Mutating a minibinder against a Kangiella carboxymuconolactone decarboxylase family protein

The surface this binder covers, on a carboxymuconolactone decarboxylase family protein from Kangiella, is made of helices and neighboring loops, with both hydrophobic and polar side chains on display. The binder has 65 residues and reaches it mostly through its third helix. All structures and binding changes here are computed, and none is measured in the lab.

Target sequence: MSLFESHTVDSAPEGSKEILEGAQKQLGFLPNLYANLAEAPQTLKAYMQLSDLMENSSFSAEEQEVIFLTASVENGCEFCVAAHSVIAKKMVGVAEDIVNAIRDRDDTDSDKINALIRFTQGVIQDRGWVDEKAVKTFLEAGFTKQQVLEVVLGVAMKTISNYTNHITGTETNKEFQAEAWSKDS

Starting binder, the first lead: MSEKMKKASKVFEKYLKAGEFTEDFYRQAADIFGLPYDDKEAKQFLFLMAYKSYKFAKRDERRAQ

Predicted structure:
């Protein structure tokens, strides 16, 4: 039994109620992640703001999903790996072999995508202590200094969602079961 | 943007302008993404993907100006 609840507008802390009401009116429903984050109004707000900023980063939709999927694999978030696999394949059109390679911690056939994967992994694994050579390799693959820091933005955003899912015990939806993934594989 | 995102964005905008996301919206989004729409959770996921597609299209329009 989880110590945390999936909030409704009525059950949520006061500081989250307006945010949840806005989401419910705009979307016609309350997203499960927002319902879980609502326990901490400032965490909910931070996640939504970071998500908007990341969406408007200089990365393409494909590159954003590569970052999110890579970070989710590195953090061991079974929910997010399944969800982002579906989004990457079904919406964004990321090649299935790229998605599968990230899930399996393999290289892809794209040197540029590999550089993005490896840099994202390094930021997470070394807690930001990447060396100058790693940064230069990323830049030489065709990314920018702005994108170095935008990887940090994406990692921060996914840390909030990945860790929240771990702590609150978020179950993987049936819709994502074709892309189910286990951190212990 | 993928072709699926472009199509879903156009569908989303049509129903946004009409003021209601009907069963026909969900059927079209499901066809575009190759996903089911037969229960509430499936429809919610389709809505989010179509909405995300719409937001990316608007971002691309702003950047083209």
């Amino acid at each position: 039994m989880s110590l945390f609840e999936s909030h409704t507008v009525d059950s949520a802390p006061e500081g989250s109620k307006e945010i949840l009401e806005g989401a419910q009116k705009q979307l016609g429903f309350l997203p499960n992640l927002y319902a879980n984050l609502a326990e901490a109004p400032q965490t909910l707000k931070a996640y939504m703001q970071l998500s908007d900023l990341m969406e408007n980063s200089s990365f393409s939709a494909e590159e954003q999903e590569v970052i999110f999927l890579t970070a989710s694999v590195e953090n061991g978030c079974e929910f997010c790996v399944a969800a982002h696999s579906v989004i990457a394949k079904k919406m964004v059109g990321v090649a299935e072999d790229i998605v599968n390679a990230i899930r399996d911690r393999d290289d892809t056939d794209s040197d540029k995508i590999n550089a993005l994967i490896r840099f994202t992994q390094g930021v997470i694994q070394d807690r930001g202590w990447v060396d100058e050579k790693a940064v230069k390799t990323f830049l030489e693959a065709g990314f920018t200094k702005q994108q170095v820091l935008e990887v940090v933005l994406g990692v921060a955003m996914k840390t909030i969602s990945n860790y929240t899912n771990h702590i609150t015990g978020t179950e993987t939806n049936k819709e994502f079961q074709a892309e189910a993934w286990s951190k212990d594989s | 943007m993928s072709e699926k995102m472009k199509k879903a964005s156009k569908v989303f905008e049509k129903y946004l302008k009409a003021g209601e996301f009907t069963e026909d919206f969900y059927r079209q989004a499901a066809d575009i993404f190759g996903l089911p729409y037969d229960d509430k959770e499936a429809k919610q996921f389709l809505f989010l993907m179509a909405y995300k597609s719409y937001k990316f299209a608007k971002r691309d329009e702003r950047r083209a100006q």

Each mutant is made from the current lead and compared with it. Mutations always refer to binder residues.

1. K55→H and F56→L alter neighbors on helix 3, where K55 forms a salt bridge with target E55 and F56 lies against target A61 and Q64. Provided both are present, the binder's predicted hold loosens sharply. The mutant has no reliable placement on the target. Histidine is shorter than lysine and mostly uncharged, and leucine offers less surface than phenylalanine, so either could be responsible.

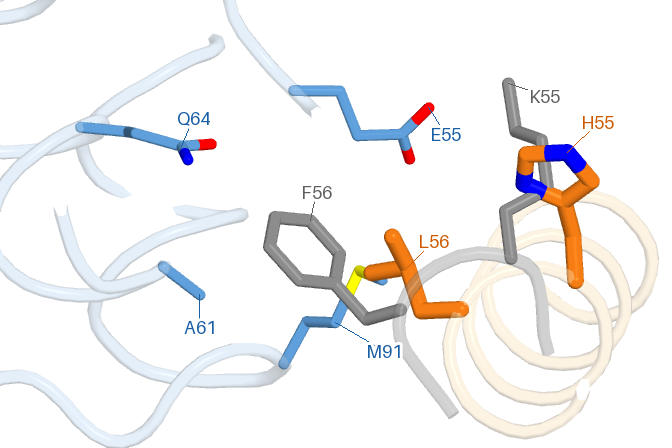
K55→H and F56→L near target E55, A61, Q64 and M91, with old side chains gray, new ones orange and target residues blue. Dashes in these pictures mark polar contacts in a single prediction; a bond that most other predictions lack is treated as absent in the text.

2. L35→V shortens a loop residue resting on target V86 and K90, while F56→L again removes the ring beside target A61 and Q64. Owing to this pair, the modelled complex weakens greatly. Its geometry is too uncertain to read contacts from. Both mutations trim hydrophobic side chains, which may leave gaps at separate sites.

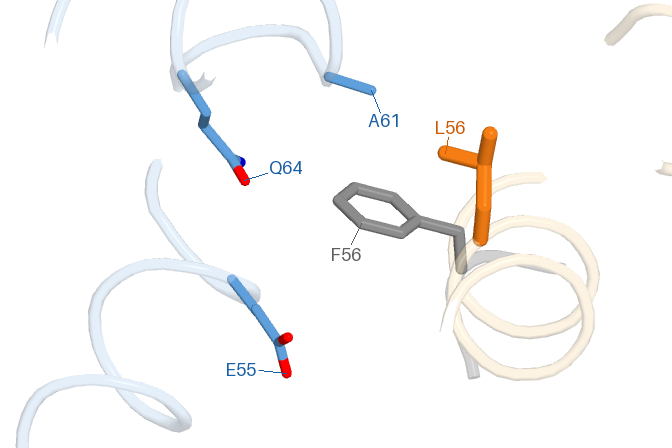
F56→L beside target E55, A61 and Q64.

3. F45→L replaces a helix 3 ring nestled among target V86, I87 and F176, and comes with F56→L, next to target A61 and Q64. Predicted binding under these mutations is severely impaired. L45 retains only target F176, L56 just grazes target E55 and A61, and binder M5 loses target A61. Leucine seems too small at both sites, though neither mutation is tested alone.

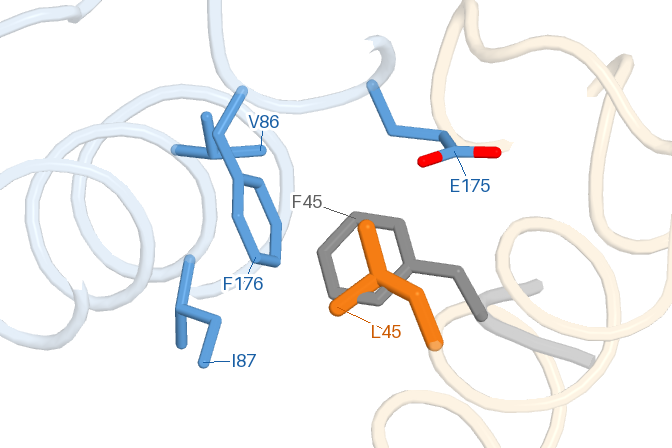
F45→L among target V86, I87, E175 and F176.

4. Q44→H and R59→A both fall on helix 3. Q44 touches target F29, and R59 hydrogen-bonds to the backbone of target E55, S57 and F59. This mutant is predicted to bind far more weakly than the current lead. H44 still touches target F29, but A59 merely rests on target N56, and binder A42 and R63 also lose bonds to the target backbone. The missing arginine is the likelier cause, since a methyl group cannot donate hydrogen bonds.

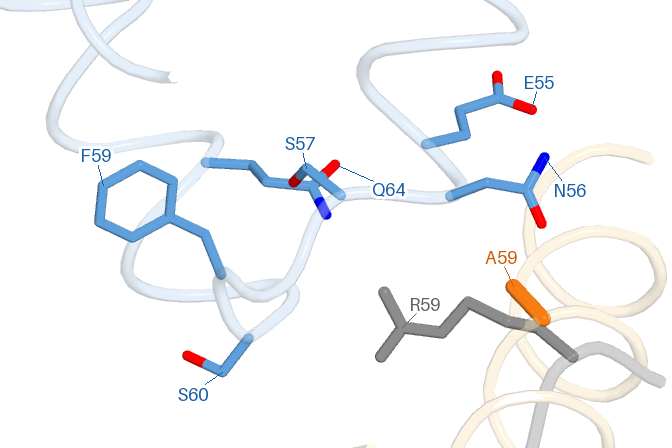
R59→A beside target E55, N56, S57 and F59.

5. L48→M changes a helix 3 residue that leans on target F29. If you make this mutation, predicted binding stays about where it was. M48 contacts target I87 instead, and binder M49 loses target K90. The flexible methionine apparently trades one hydrophobic contact for another. The current lead keeps L48.

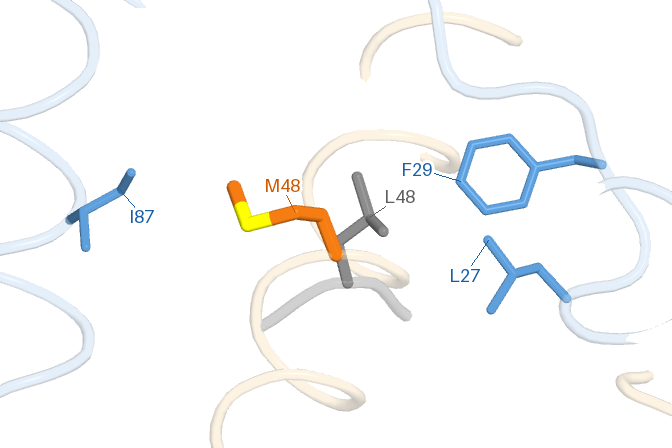
L48→M among target L27, F29 and I87.

6. K4→N replaces a helix 1 lysine that only brushes target K90 and M91. Provided N4 is present, the binder's hold is predicted to tighten. Its short amide side chain hydrogen-bonds to the backbone of target K90. That bond probably explains the gain, perhaps helped by removing a positive charge near the target lysine. This mutant becomes the current lead.

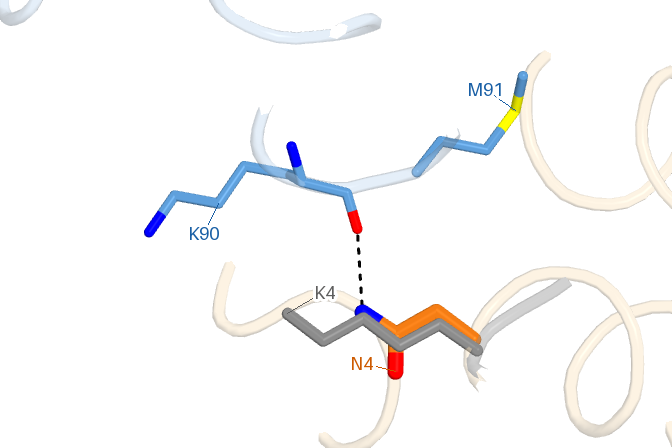
K4→N next to target K90 and M91.

7. F33→W enlarges a helix 2 ring touching target M91, and L35→G removes the loop side chain on target V86 and K90. Owing to these mutations, the computed complex becomes much weaker. No trustworthy binding arrangement emerges. Tryptophan may crowd its site, while glycine gives up hydrophobic contact and may make the loop too mobile.

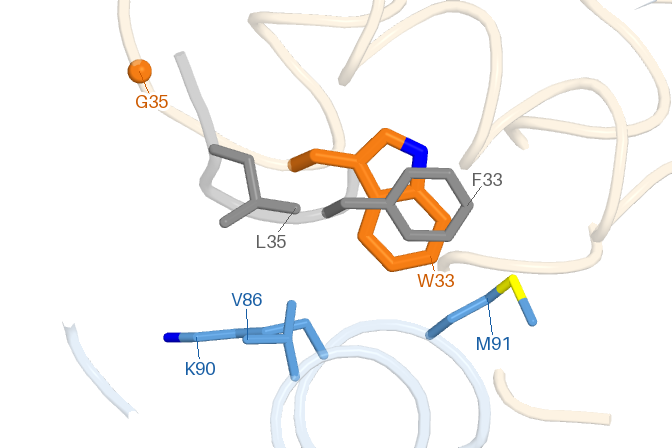
F33→W and L35→G near target V86, K90 and M91.

8. M5→V shortens a helix 1 residue spanning target A61, M91 and V92, and F45→M replaces the ring on target V86, I87 and F176. Binding under this pair is predicted to suffer badly. V5 reaches only target M91, and M45 loses target V86. Binder F56 picks up target M91, but binder R59 lets go of the backbone of target S57 and F59. As with leucine, a nonaromatic residue at 45 covers less of its patch, although the shorter valine may matter as much.

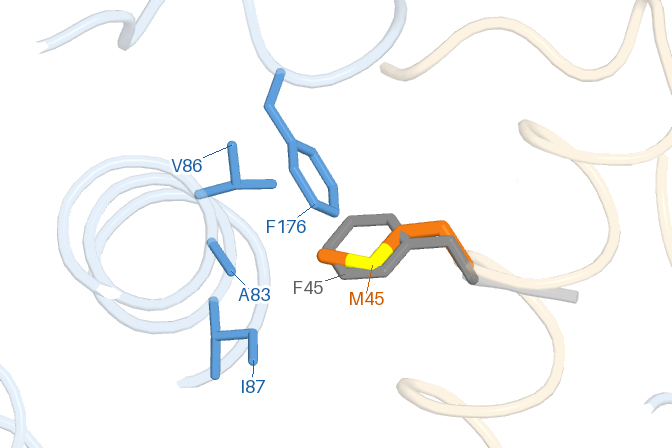
F45→M among target A83, V86, I87 and F176.

9. M49→I and Y51→A lie on helix 3. In the current lead, M49 touches target I87 and M91, while Y51 rests on target Q26 and L27 and hydrogen-bonds to the glutamine. This mutant is expected to bind much more weakly than the lead. I49 keeps only target M91, and A51 scarcely reaches target Q26. Binder L48 gains target L27, but binder L35 and F47 lose target V86 and F29, respectively. Losing tyrosine's ring and hydroxyl is a plausible cause, as is isoleucine's shorter reach.

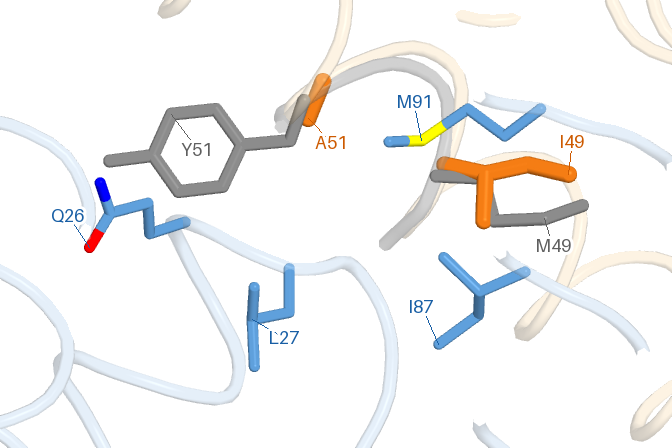
M49→I and Y51→A near target Q26, L27, I87 and M91.

10. L48→Q returns to the leucine lying on target F29. If you make this mutation, predicted binding goes down. Q48 still touches that ring, and binder D38 now sits near the similarly charged target E175. Since methionine is tolerated here, the likely problem is a polar amide in hydrophobic surroundings, possibly compounded by the charge repulsion.

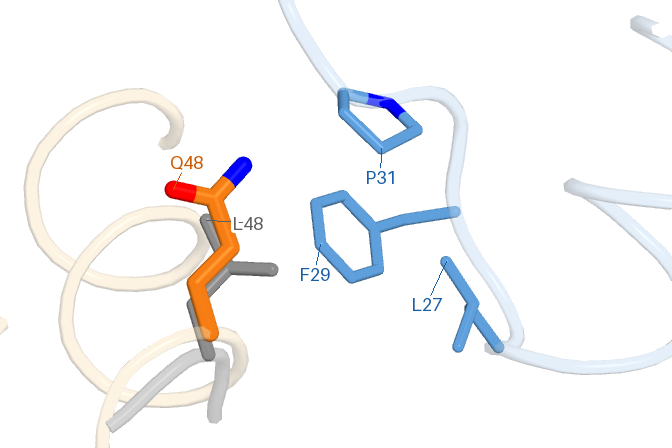
L48→Q near target L27, F29 and P31.

11. S2→D and R62→K affect opposite ends of the binder. S2 hydrogen-bonds to the backbone of target M91 and touches target V92, while R62 hydrogen-bonds to target N56. Provided both mutations are present, the modelled hold loosens greatly. D2 keeps target V92 but loses the hydrogen bond, and K62 finds no lasting partner. Aspartate's charged side chain cannot donate a bond as serine's can, and lysine lacks arginine's broad donor group, so both may contribute.

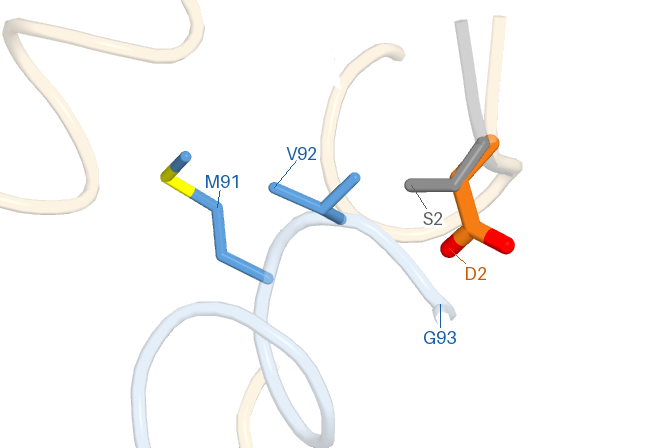
S2→D beside target M91, V92 and G93.

12. K52→F and R59→P replace helix 3 residues that, respectively, lie against target M91 and bond to the backbone of target E55, S57 and F59. Owing to the pair, the predicted complex weakens drastically. The binder's position can no longer be assigned with confidence. Proline removes arginine's donors and tends to break helices, while phenylalanine may fit poorly near the target's acidic residues.

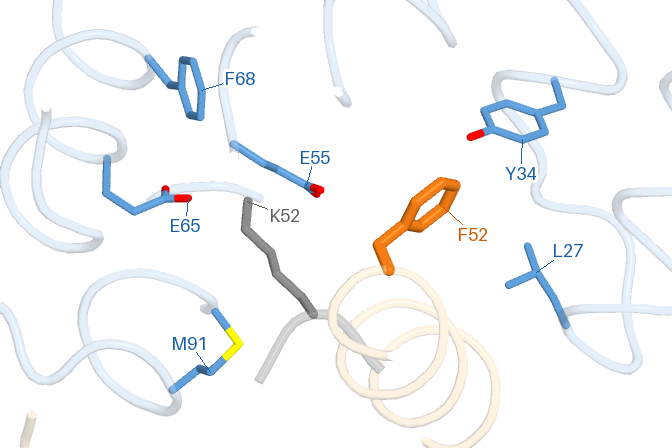
K52→F, laid onto the earlier design's pose, near target E55, E65, F68 and M91.

13. D38→I changes a loop residue with no persistent target contact, and K55→R changes the salt-bridge partner of target E55. Predicted binding under these mutations is improved. R55 keeps the bridge and also lies along the glutamate, while binder F56 gains target E55 and binder L48 gains target L27. I38 remains out of steady contact. Arginine's larger, flat head may seat the helix better, but removing a negative charge at 38 could also help. Both mutations pass into the new lead.

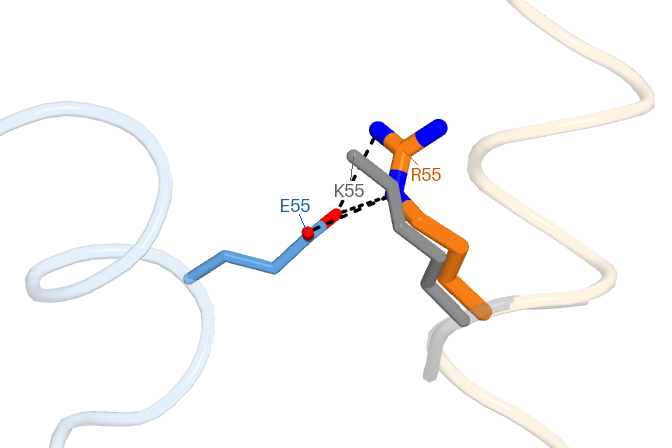
K55→R beside target E55.

14. F56→G removes the ring that now lies against target E55, A61 and Q64. This mutant is computed to bind far more weakly than the current lead. G56 makes no stable contact, binder M5 loses target A61 and V92, and binder L35 loses target K90. A new salt bridge from binder R55 to target D52 does not compensate. The ring probably supports the surrounding packing, and glycine may also destabilize the helix.

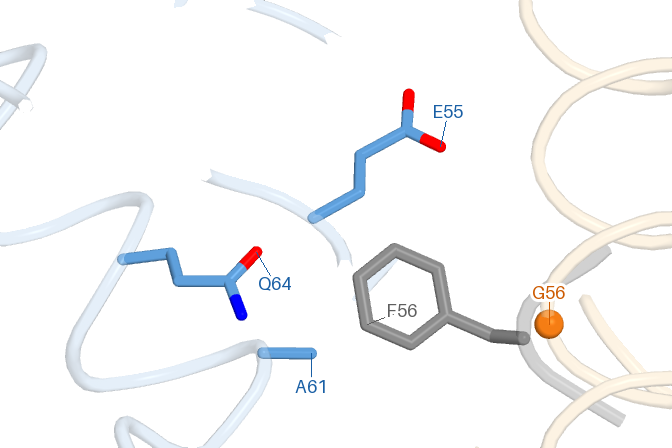
F56→G beside target E55, A61 and Q64.

15. F56→W puts a larger ring in the same place, against target E55, A61 and Q64. If you make this mutation, predicted binding drops. W56 keeps target A61 and Q64 but exchanges target E55 for S60, and binder R55 again bridges to target D52. Binder M5 loses target A61, binder K52 its salt bridge to target E65, and binder R59 its bond to the backbone of target F59. The extra bulk seems to displace neighbors, suggesting that phenylalanine is about the right size.

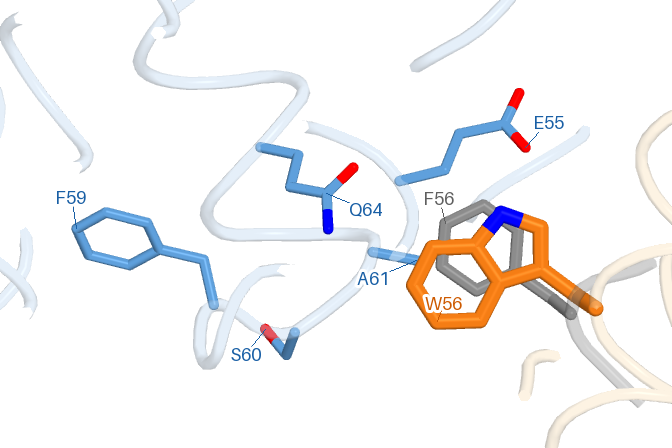
F56→W among target E55, F59, S60, A61 and Q64.

The best design overall is mutant 13, carrying K4→N, D38→I and K55→R. It is predicted to bind far better than the starting binder, with a confidently modelled interface.

Final sequence: MSENMKKASKVFEKYLKAGEFTEDFYRQAADIFGLPYIDKEAKQFLFLMAYKSYRFAKRDERRAQ

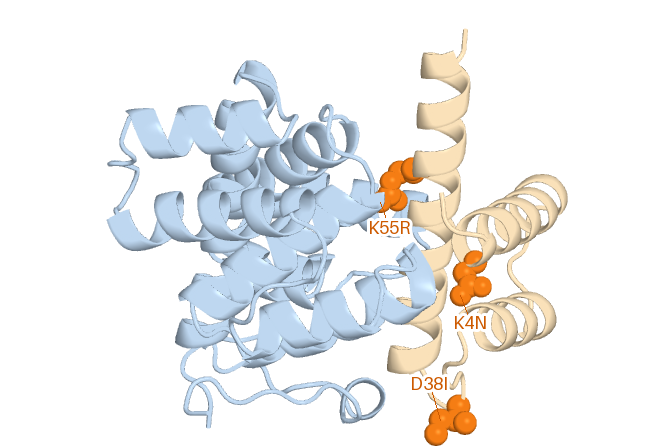
The whole final complex, with the target pale blue, the binder pale orange and side chains that differ from the start as orange spheres.

For this target, the predictions favor well-fitted hydrophobic side chains flanked by hydrogen-bond donors. The clearest preferences, from single mutations, are binder phenylalanine at 56 against target A61 and Q64, leucine or methionine at 48 near target F29, and asparagine at 4 for the backbone of target K90.

Paired mutations give less certain support to the rest. They favor keeping binder F45 on target V86, I87 and F176, binder M5, F33, L35 and M49 around target V86 to V92, and binder Y51 on target Q26 and L27. Among polar positions, they favor binder S2 for the backbone of target M91, and arginines at binder 55, 59 and 62 for the target stretch from E55 to F59. The changes to avoid are shrinking the hydrophobic contacts, oversizing position 56, making position 48 polar and removing the donors that reach the target backbone.